# Shaping a minibinder against a Deinococcus Rieske domain protein

Target, a Rieske domain-containing protein from Deinococcus: MNETSDDRRRLLGSIALGTAAVLLPSRADAQSSVSPAVKIVPLSRLNKEFSLAEFMFDGSAALLVRLSAPPPDRARALEVKVGGNSVFLTAFTRVCTHLGCTPALPDARTHQMVCPCHGSTYSADGTVVKGPAQRSLSLISLEVRGSDVYAVAAAPSS

Starting binder, 63 residues: EDIYEIFRRFLRIVRGNYRFRRQFLESYRRFKDAARRGNSEDAELYLRMFRELYRRYYARVRQ

Structure prediction before any mutation:
Amino acid sequence: MNETSDDRRRLLGSIALGTAAVLLPSRADAQSSVSPAVKIVPLSRLNKEFSLAEFMFDGSAALLVRLSAPPPDRARALEVKVGGNSVFLTAFTRVCTHLGCTPALPDARTHQMVCPCHGSTYSADGTVVKGPAQRSLSLISLEVRGSDVYAVAAAPSS
Amino acid sequence: EDIYEIFRRFLRIVRGNYRFRRQFLESYRRFKDAARRGNSEDAELYLRMFRELYRRYYARVRQ
Repeated sequence: MNETSDDRRRLLGSIALGTAAVLLPSRADAQSSVSPAVKIVPLSRLNKEFSLAEFMFDGSAALLVRLSAPPPDRARALEVKVGGNSVFLTAFTRVCTHLGCTPALPDARTHQMVCPCHGSTYSADGTVVKGPAQRSLSLISLEVRGSDVYAVAAAPSS
Repeated sequence: EDIYEIFRRFLRIVRGNYRFRRQFLESYRRFKDAARRGNSEDAELYLRMFRELYRRYYARVRQ
């Protein structure tokens, strides 16, 4: 964007005069309905079982974990071939499904994620294993593009 | 707001909850380790993670 002068090359949409926004894009663009893919890390940074990468997705903290075996719910992981071996990548929000606190990262020994608010516990694939939460952590869809892992929006806006 | 001021304030707030305190310290350590390694991209990410952790916990505790 041009600092002091408006320039069409800066991709500026319309400007909306509201309480919060000085610039509003034309409704012709569907920017608000599609979350862009987010590059998380190169696959090489996930070099062993339980390697993890923290990232931000849709404004919330999220976690990517590498597993050596498929989780019980296979839909929670993307199978990826690395050097002829299967590994499994799972990603999910770190928003506790009980009341919205942030579950801890997986413990180095148990690989469980304990939410500090009320003790809800999740496995390293985000599967709920102990209440009061009753649902697993929300999945984030993944793609491998070249040598990089991307979070792909699975949820629509609103 | 300066990261060290957030860190000090958070330590006082989470005094009675060892799980939050541990989570908070681990998050801060990830930021410090990235900064120490000169990995500015990771340092910025972990700073955002730390701020998000603070925001969510602060909202819950202050209620």

The target site combines strand residues, including Glu54, Phe55, Met56, Ser60 and Ala61, with loops around Gly100–Leu105 and Pro116–Cys117. The binder meets it with helices 2 and 3.

All structures and changes in binding here come from calculation, not experiment. Each variant is built on and compared with the incumbent, the best design so far.

## The contact face of helices 2 and 3

What does R19F+L45H do?

Prediction: Affinity falls sharply. In the incumbent, binder Arg19 rests on target Pro116 and binder Leu45 on target Phe55. The variant has no reliable pose, so neither swap can be singled out.

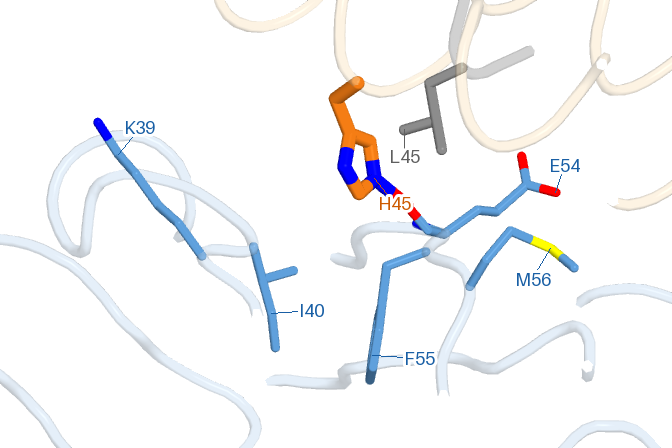
L45H near target Glu54, Phe55 and Met56, with the old side chain gray, the new one orange and target residues blue. In every panel, a dashed line is a polar contact in that particular model; the description keeps to bonds found in a majority of the models.

How does R30W+R56Y fare?

Prediction: The calculation strongly disfavors it. Binder Arg30 forms a salt bridge with target Glu54, and binder Arg56 hydrogen-bonds to the backbone of target Gly100. Aromatic rings may replace these interactions poorly, though the variant's placement is uncertain.

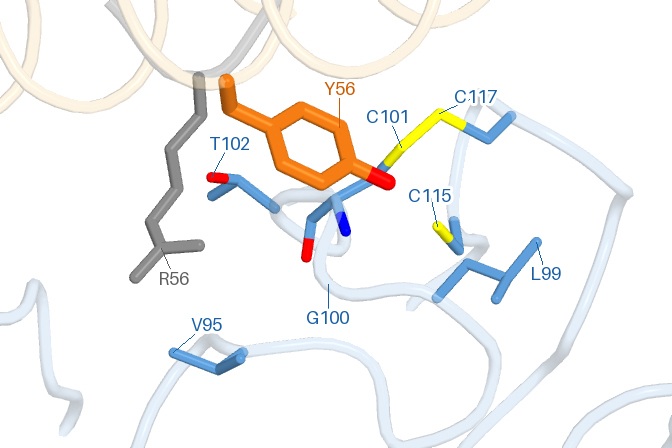
R56Y overlaid on the incumbent's pose, near target Val95, Gly100 and Cys101.

What follows from F20Y+R56G?

Prediction: Affinity decreases greatly. Binder Phe20, against target Pro116 and Cys117, gains a hydroxyl, while binder Arg56 loses the side chain that reaches target Val95. Glycine may also loosen the helix, but no dependable pose emerges.

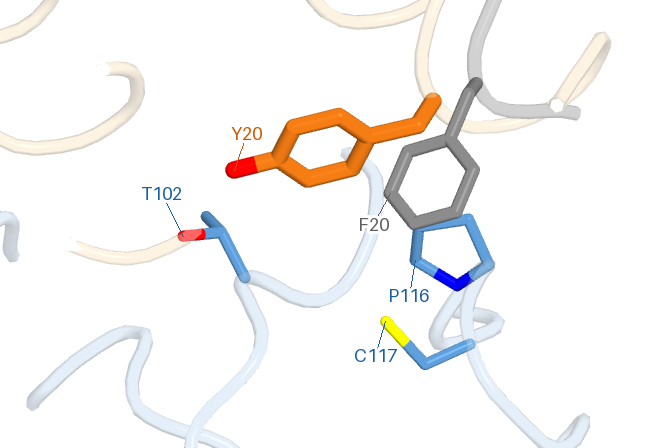
F20Y beside target Thr102, Pro116 and Cys117.

How does N17M+R60M compare?

Prediction: It is inferior by the score. Binder Asn17 grazes target Pro116, and binder Arg60 lies against target Leu99 and Cys101. Both lose their polar groups, and where the methionines settle is unresolved.

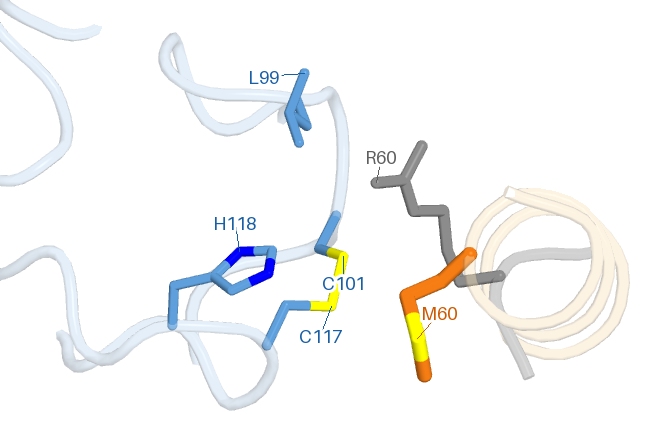
R60M near target Leu99, Cys101 and Cys117.

What happens with R19Y+M49Y?

Prediction: Affinity falls steeply. Binder Arg19 meets target Pro116, while binder Met49 nestles among target Glu54, Phe55, Met56 and Ala61. Rigid rings may fit less well than these flexible chains, but the variant cannot be placed confidently.

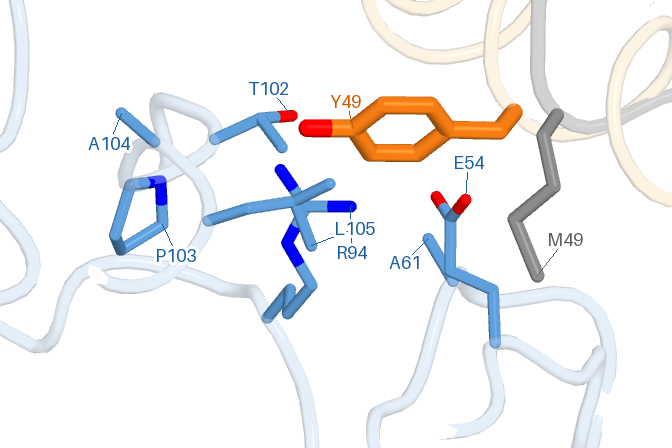
M49Y overlaid on the incumbent's pose, near target Glu54, Ala61 and Arg94.

## Beside target Pro116 and Met56

What does F20I do alone?

Prediction: Affinity rises, and this variant becomes the incumbent. Binder Ile20 keeps the ring's contact with target Pro116 but leaves Cys117. Binder Arg56 gains packing against target Gly100 and Cys101, although the salt bridge from binder Asp42 to target Arg45 disappears. A smaller side chain may let the helices seat better.

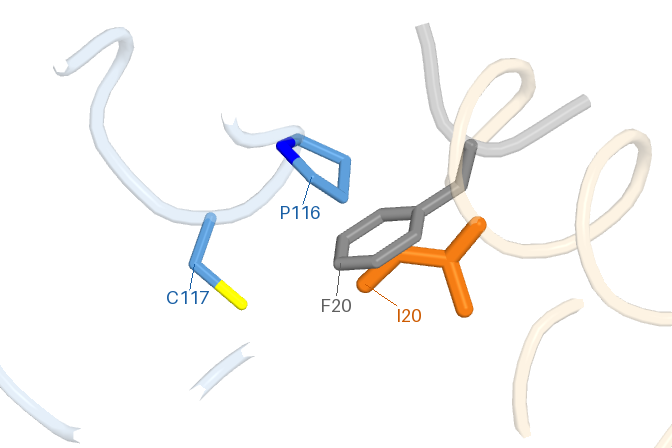
F20I beside target Pro116 and Cys117.

Where does I20A+M49I lead?

Prediction: Affinity increases greatly, and both swaps carry forward. Binder Ala20 still touches target Pro116, while binder Ile49 keeps target Glu54 and Met56 but releases Phe55. The binder shifts, bringing its Arg19 onto target Val114. Reduced bulk may improve the fit, though this variant cannot divide the credit.

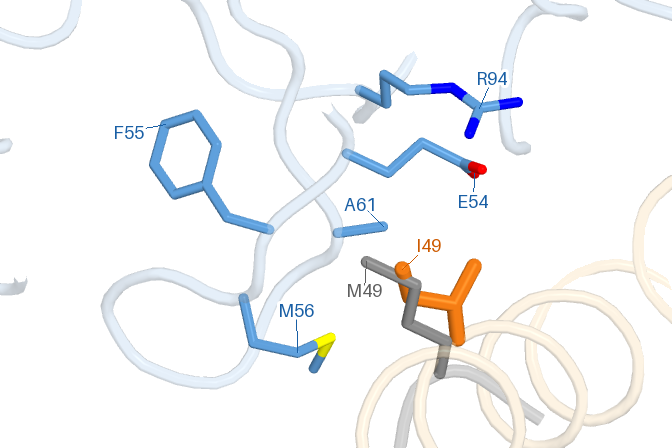
M49I among target Glu54, Phe55 and Met56.

## The target strands and neighboring loops

What is the effect of R30H+R60W?

Prediction: The variant is far inferior by the score. Binder Arg30 pairs with target Glu54, and binder Arg60 touches target Leu99, Cys101 and Cys117. Shorter, mostly neutral histidine probably cannot sustain the salt bridge, but no trustworthy pose confirms this.

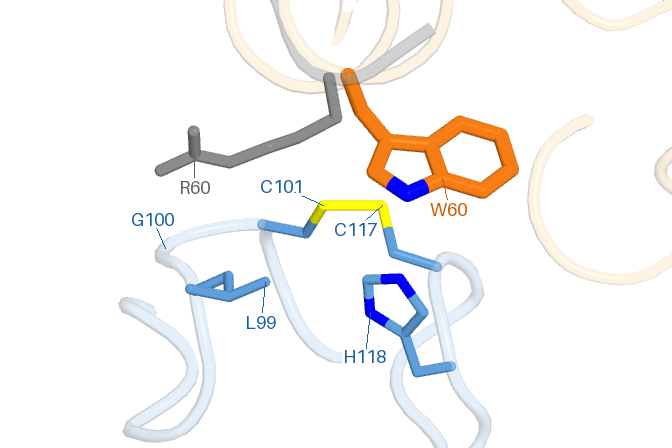
R60W overlaid on the incumbent's pose, near target Leu99, Cys101 and Cys117.

How does L45V+R56E turn out?

Prediction: Affinity decreases sharply. Valine shortens the binder's reach toward target Phe55, and a glutamate side chain cannot donate arginine's hydrogen bond to target Gly100. Either could matter; the new arrangement is uncertain.

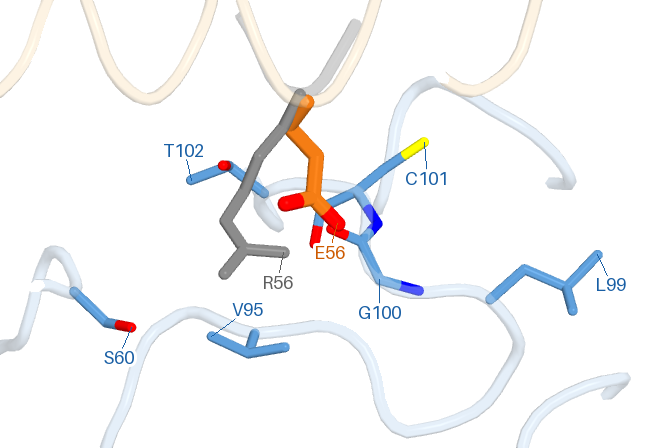
R56E overlaid on the incumbent's pose, near target Val95 and Gly100.

Does E52Q change anything?

Prediction: Affinity is essentially unchanged, so the incumbent stays. Binder Glu52 only brushes target Gly59, Ser60 and Ala61. Glutamine contacts that serine and hydrogen-bonds to the alanine's backbone, but binder Ile49 loses target Met56, perhaps offsetting the gain.

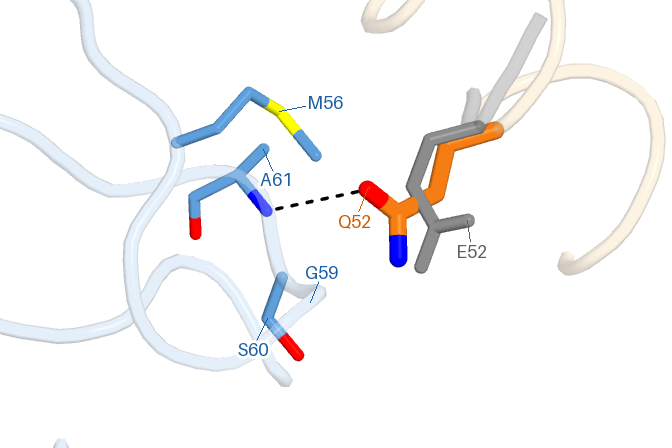
E52Q near target Met56, Ser60 and Ala61.

What about L45F+E52A?

Prediction: It is heavily disfavored by the calculation. The swaps enlarge the binder residue facing target Phe55 and shrink the one near target Ser60. Without a reliable pose, contacts cannot explain the result.

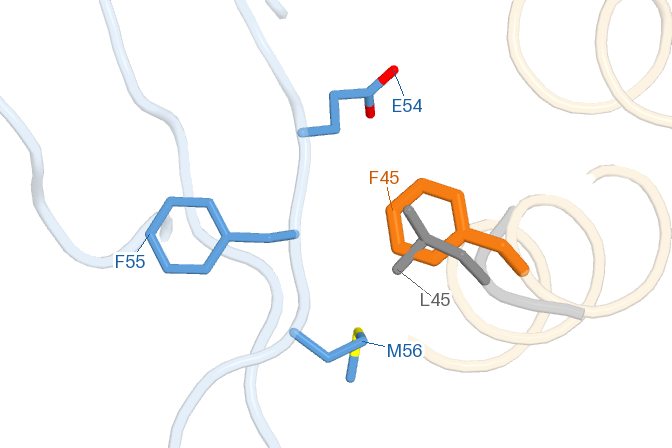
L45F beside target Glu54, Phe55 and Met56.

What comes of L45I+Y46A?

Prediction: Affinity falls a long way. In this incumbent, binder Leu45 and Tyr46 lie against target Phe55 and Glu54, respectively. Altered branching and a missing ring may spoil that packing, although the variant's position is unresolved.

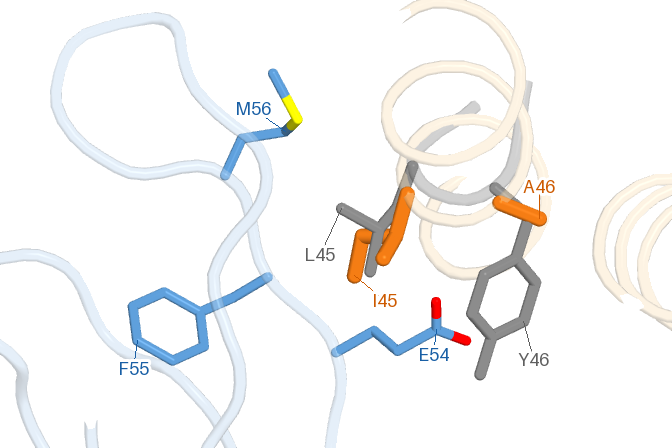
L45I+Y46A overlaid on the incumbent's pose, near target Glu54 and Phe55.

How does R19A+Q23E perform?

Prediction: It is much inferior by the score. Binder Ala19 keeps target Pro116 but loses Val114. Binder Gln23 hydrogen-bonds to the backbone of target Thr102 and Pro103; glutamate instead pairs with target Arg94, touches Ala104 and bonds to the Leu105 backbone. The new salt bridge apparently does not repay the losses.

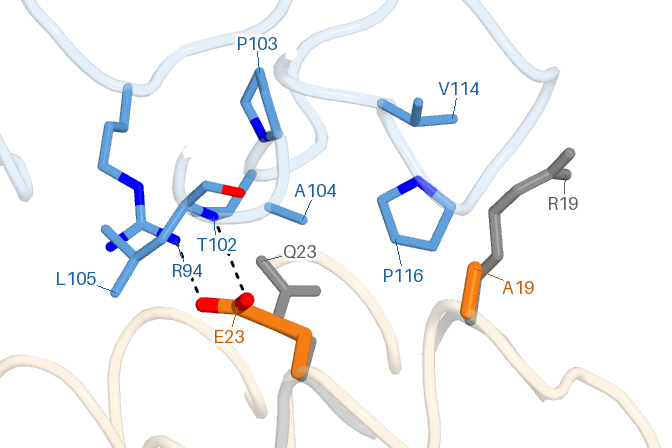
R19A+Q23E with target Arg94, Thr102, Pro103, Val114 and Pro116.

What does R48Q+E52F bring?

Prediction: The calculation favors it, making it the incumbent. Binder Gln48 retains arginine's contact with target Met56, while binder Phe52 settles against target Ser60 and Ala61, which glutamate only skimmed. As the pose shifts, binder Arg56 trades packing on target Val95 for Gly100. The ring may fill spare space, but neither swap is tested alone.

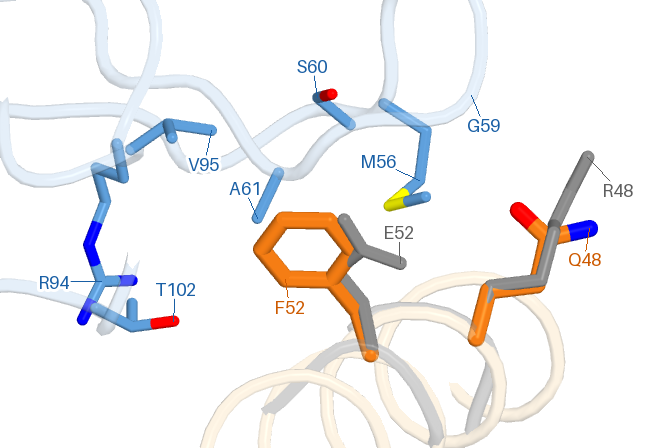
R48Q+E52F near target Met56, Ser60 and Ala61, with the old binder overlaid on the new pose.

## The target loops around Gly100 and Pro116

What does A20I do in this setting?

Prediction: Affinity decreases steeply. Both side chains touch target Pro116, but with isoleucine the binder moves. Its Asn17 loses a hydrogen bond to that proline's backbone, and its Arg19 leaves target Val114. Binder Tyr57 gains contacts with target Cys101 and Thr102, yet the extra bulk seems to displace more useful ones.

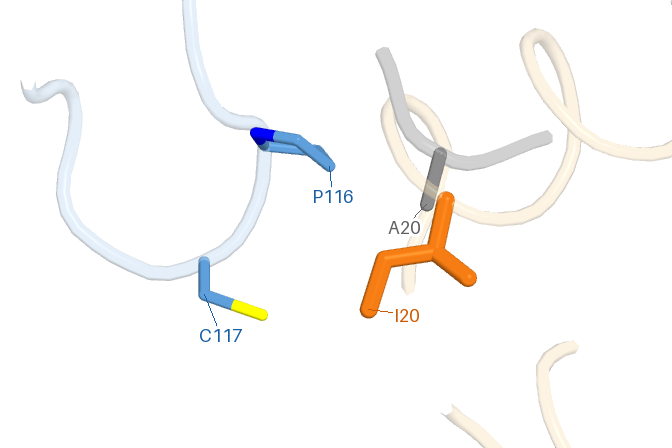
A20I beside target Pro116 and Cys117.

How does Q23V+R56P fare?

Prediction: It is strongly disfavored by the calculation. In a shifted pose, binder Val23 touches target Ala104 but lacks glutamine's bonds to target Thr102 and Pro103. Binder Pro56 loses target Gly100, finds no lasting partner and may distort helix 3.

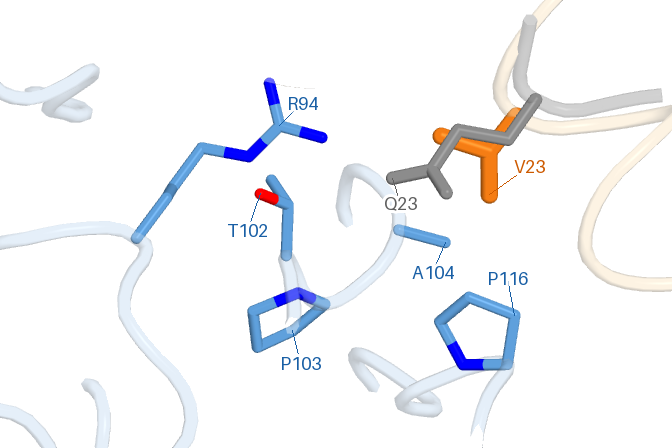
Q23V near target Thr102, Pro103 and Ala104.

What happens when R19A+A20I are combined?

Prediction: Affinity falls sharply. Both binder positions still meet target Pro116, but the contact with target Val114 goes, as do hydrogen bonds from binder Asn17 to target Pro116 and binder Gln23 to target Pro103. New contacts from binder Tyr57 again appear insufficient.

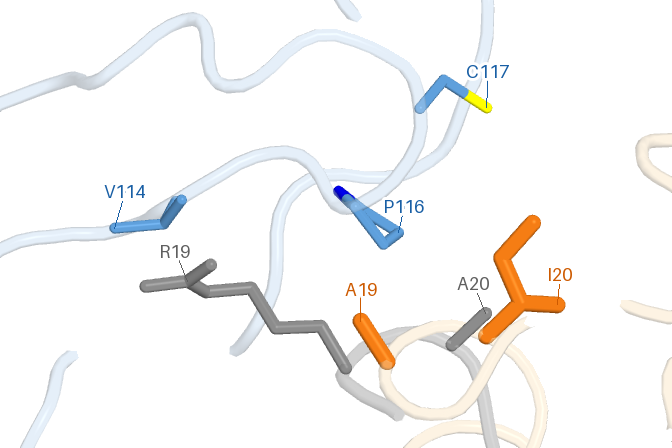
R19A+A20I near target Val114, Pro116 and Cys117.

How does F52L+R56W compare?

Prediction: It is far inferior by the score. Binder Leu52 only skims the surface where phenylalanine packed, and binder Trp56 touches target Gly100 without arginine's hydrogen bond. The pose moves, separating binder Ala20 from target Pro116. Either swap could be responsible.

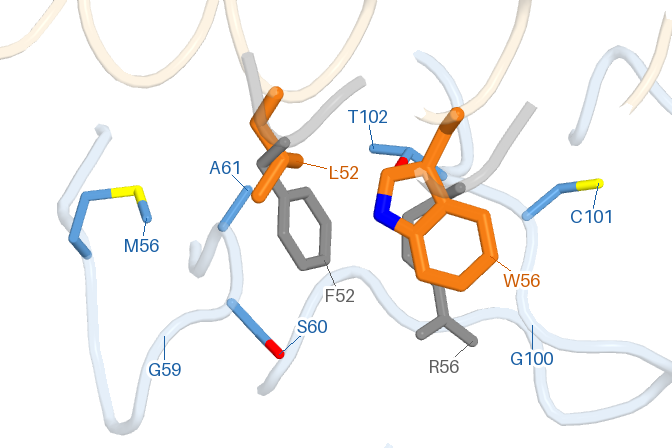
F52L+R56W near target Ser60, Ala61 and Gly100.

What does R19A do alone?

Prediction: Affinity decreases greatly. Binder Ala19 still touches target Pro116 but no longer Val114, and the pose shifts. Arginine's reach probably helps position helix 2, so this swap may also contribute to the losses in both pairs containing it.

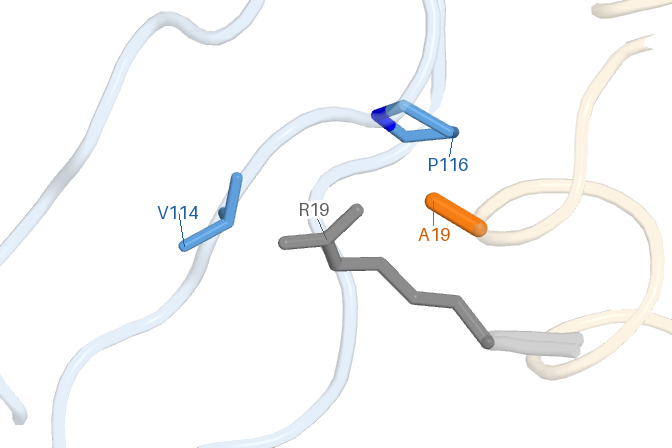
R19A beside target Val114 and Pro116.

## The whole interface

The best design carries F20A+R48Q+M49I+E52F. Its predicted affinity is far above the starting binder's, and its interface is modelled with confidence.

Final binder: EDIYEIFRRFLRIVRGNYRARRQFLESYRRFKDAARRGNSEDAELYLQIFRFLYRRYYARVRQ

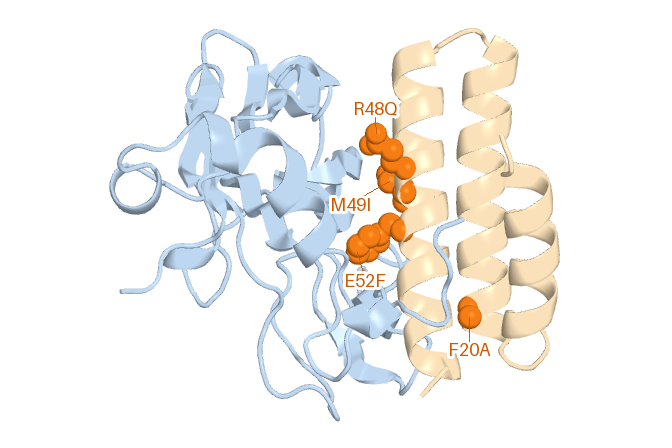
The final complex, with the target pale blue, the binder pale orange and side chains that differ from the start as orange spheres.

Near target Pro116, the predictions favor a small residue at binder position 20 beside a long arginine at 19 that also reaches target Val114. Single swaps support both choices.

Along the target strands, they favor hydrophobic packing from binder Leu45, Ile49 and Phe52, with binder Arg30 opposite target Glu54. At the target's Gly100–Pro103 backbone, they favor hydrogen-bond donors, binder Gln23 and Arg56, with binder Arg60 retained beside target Cys101. These preferences rest on paired swaps and are less certain.

The predictions argue against adding bulk at binder position 20, truncating binder Arg19, or trading away the polar groups that engage the target backbone and Glu54, even when new contacts appear in return.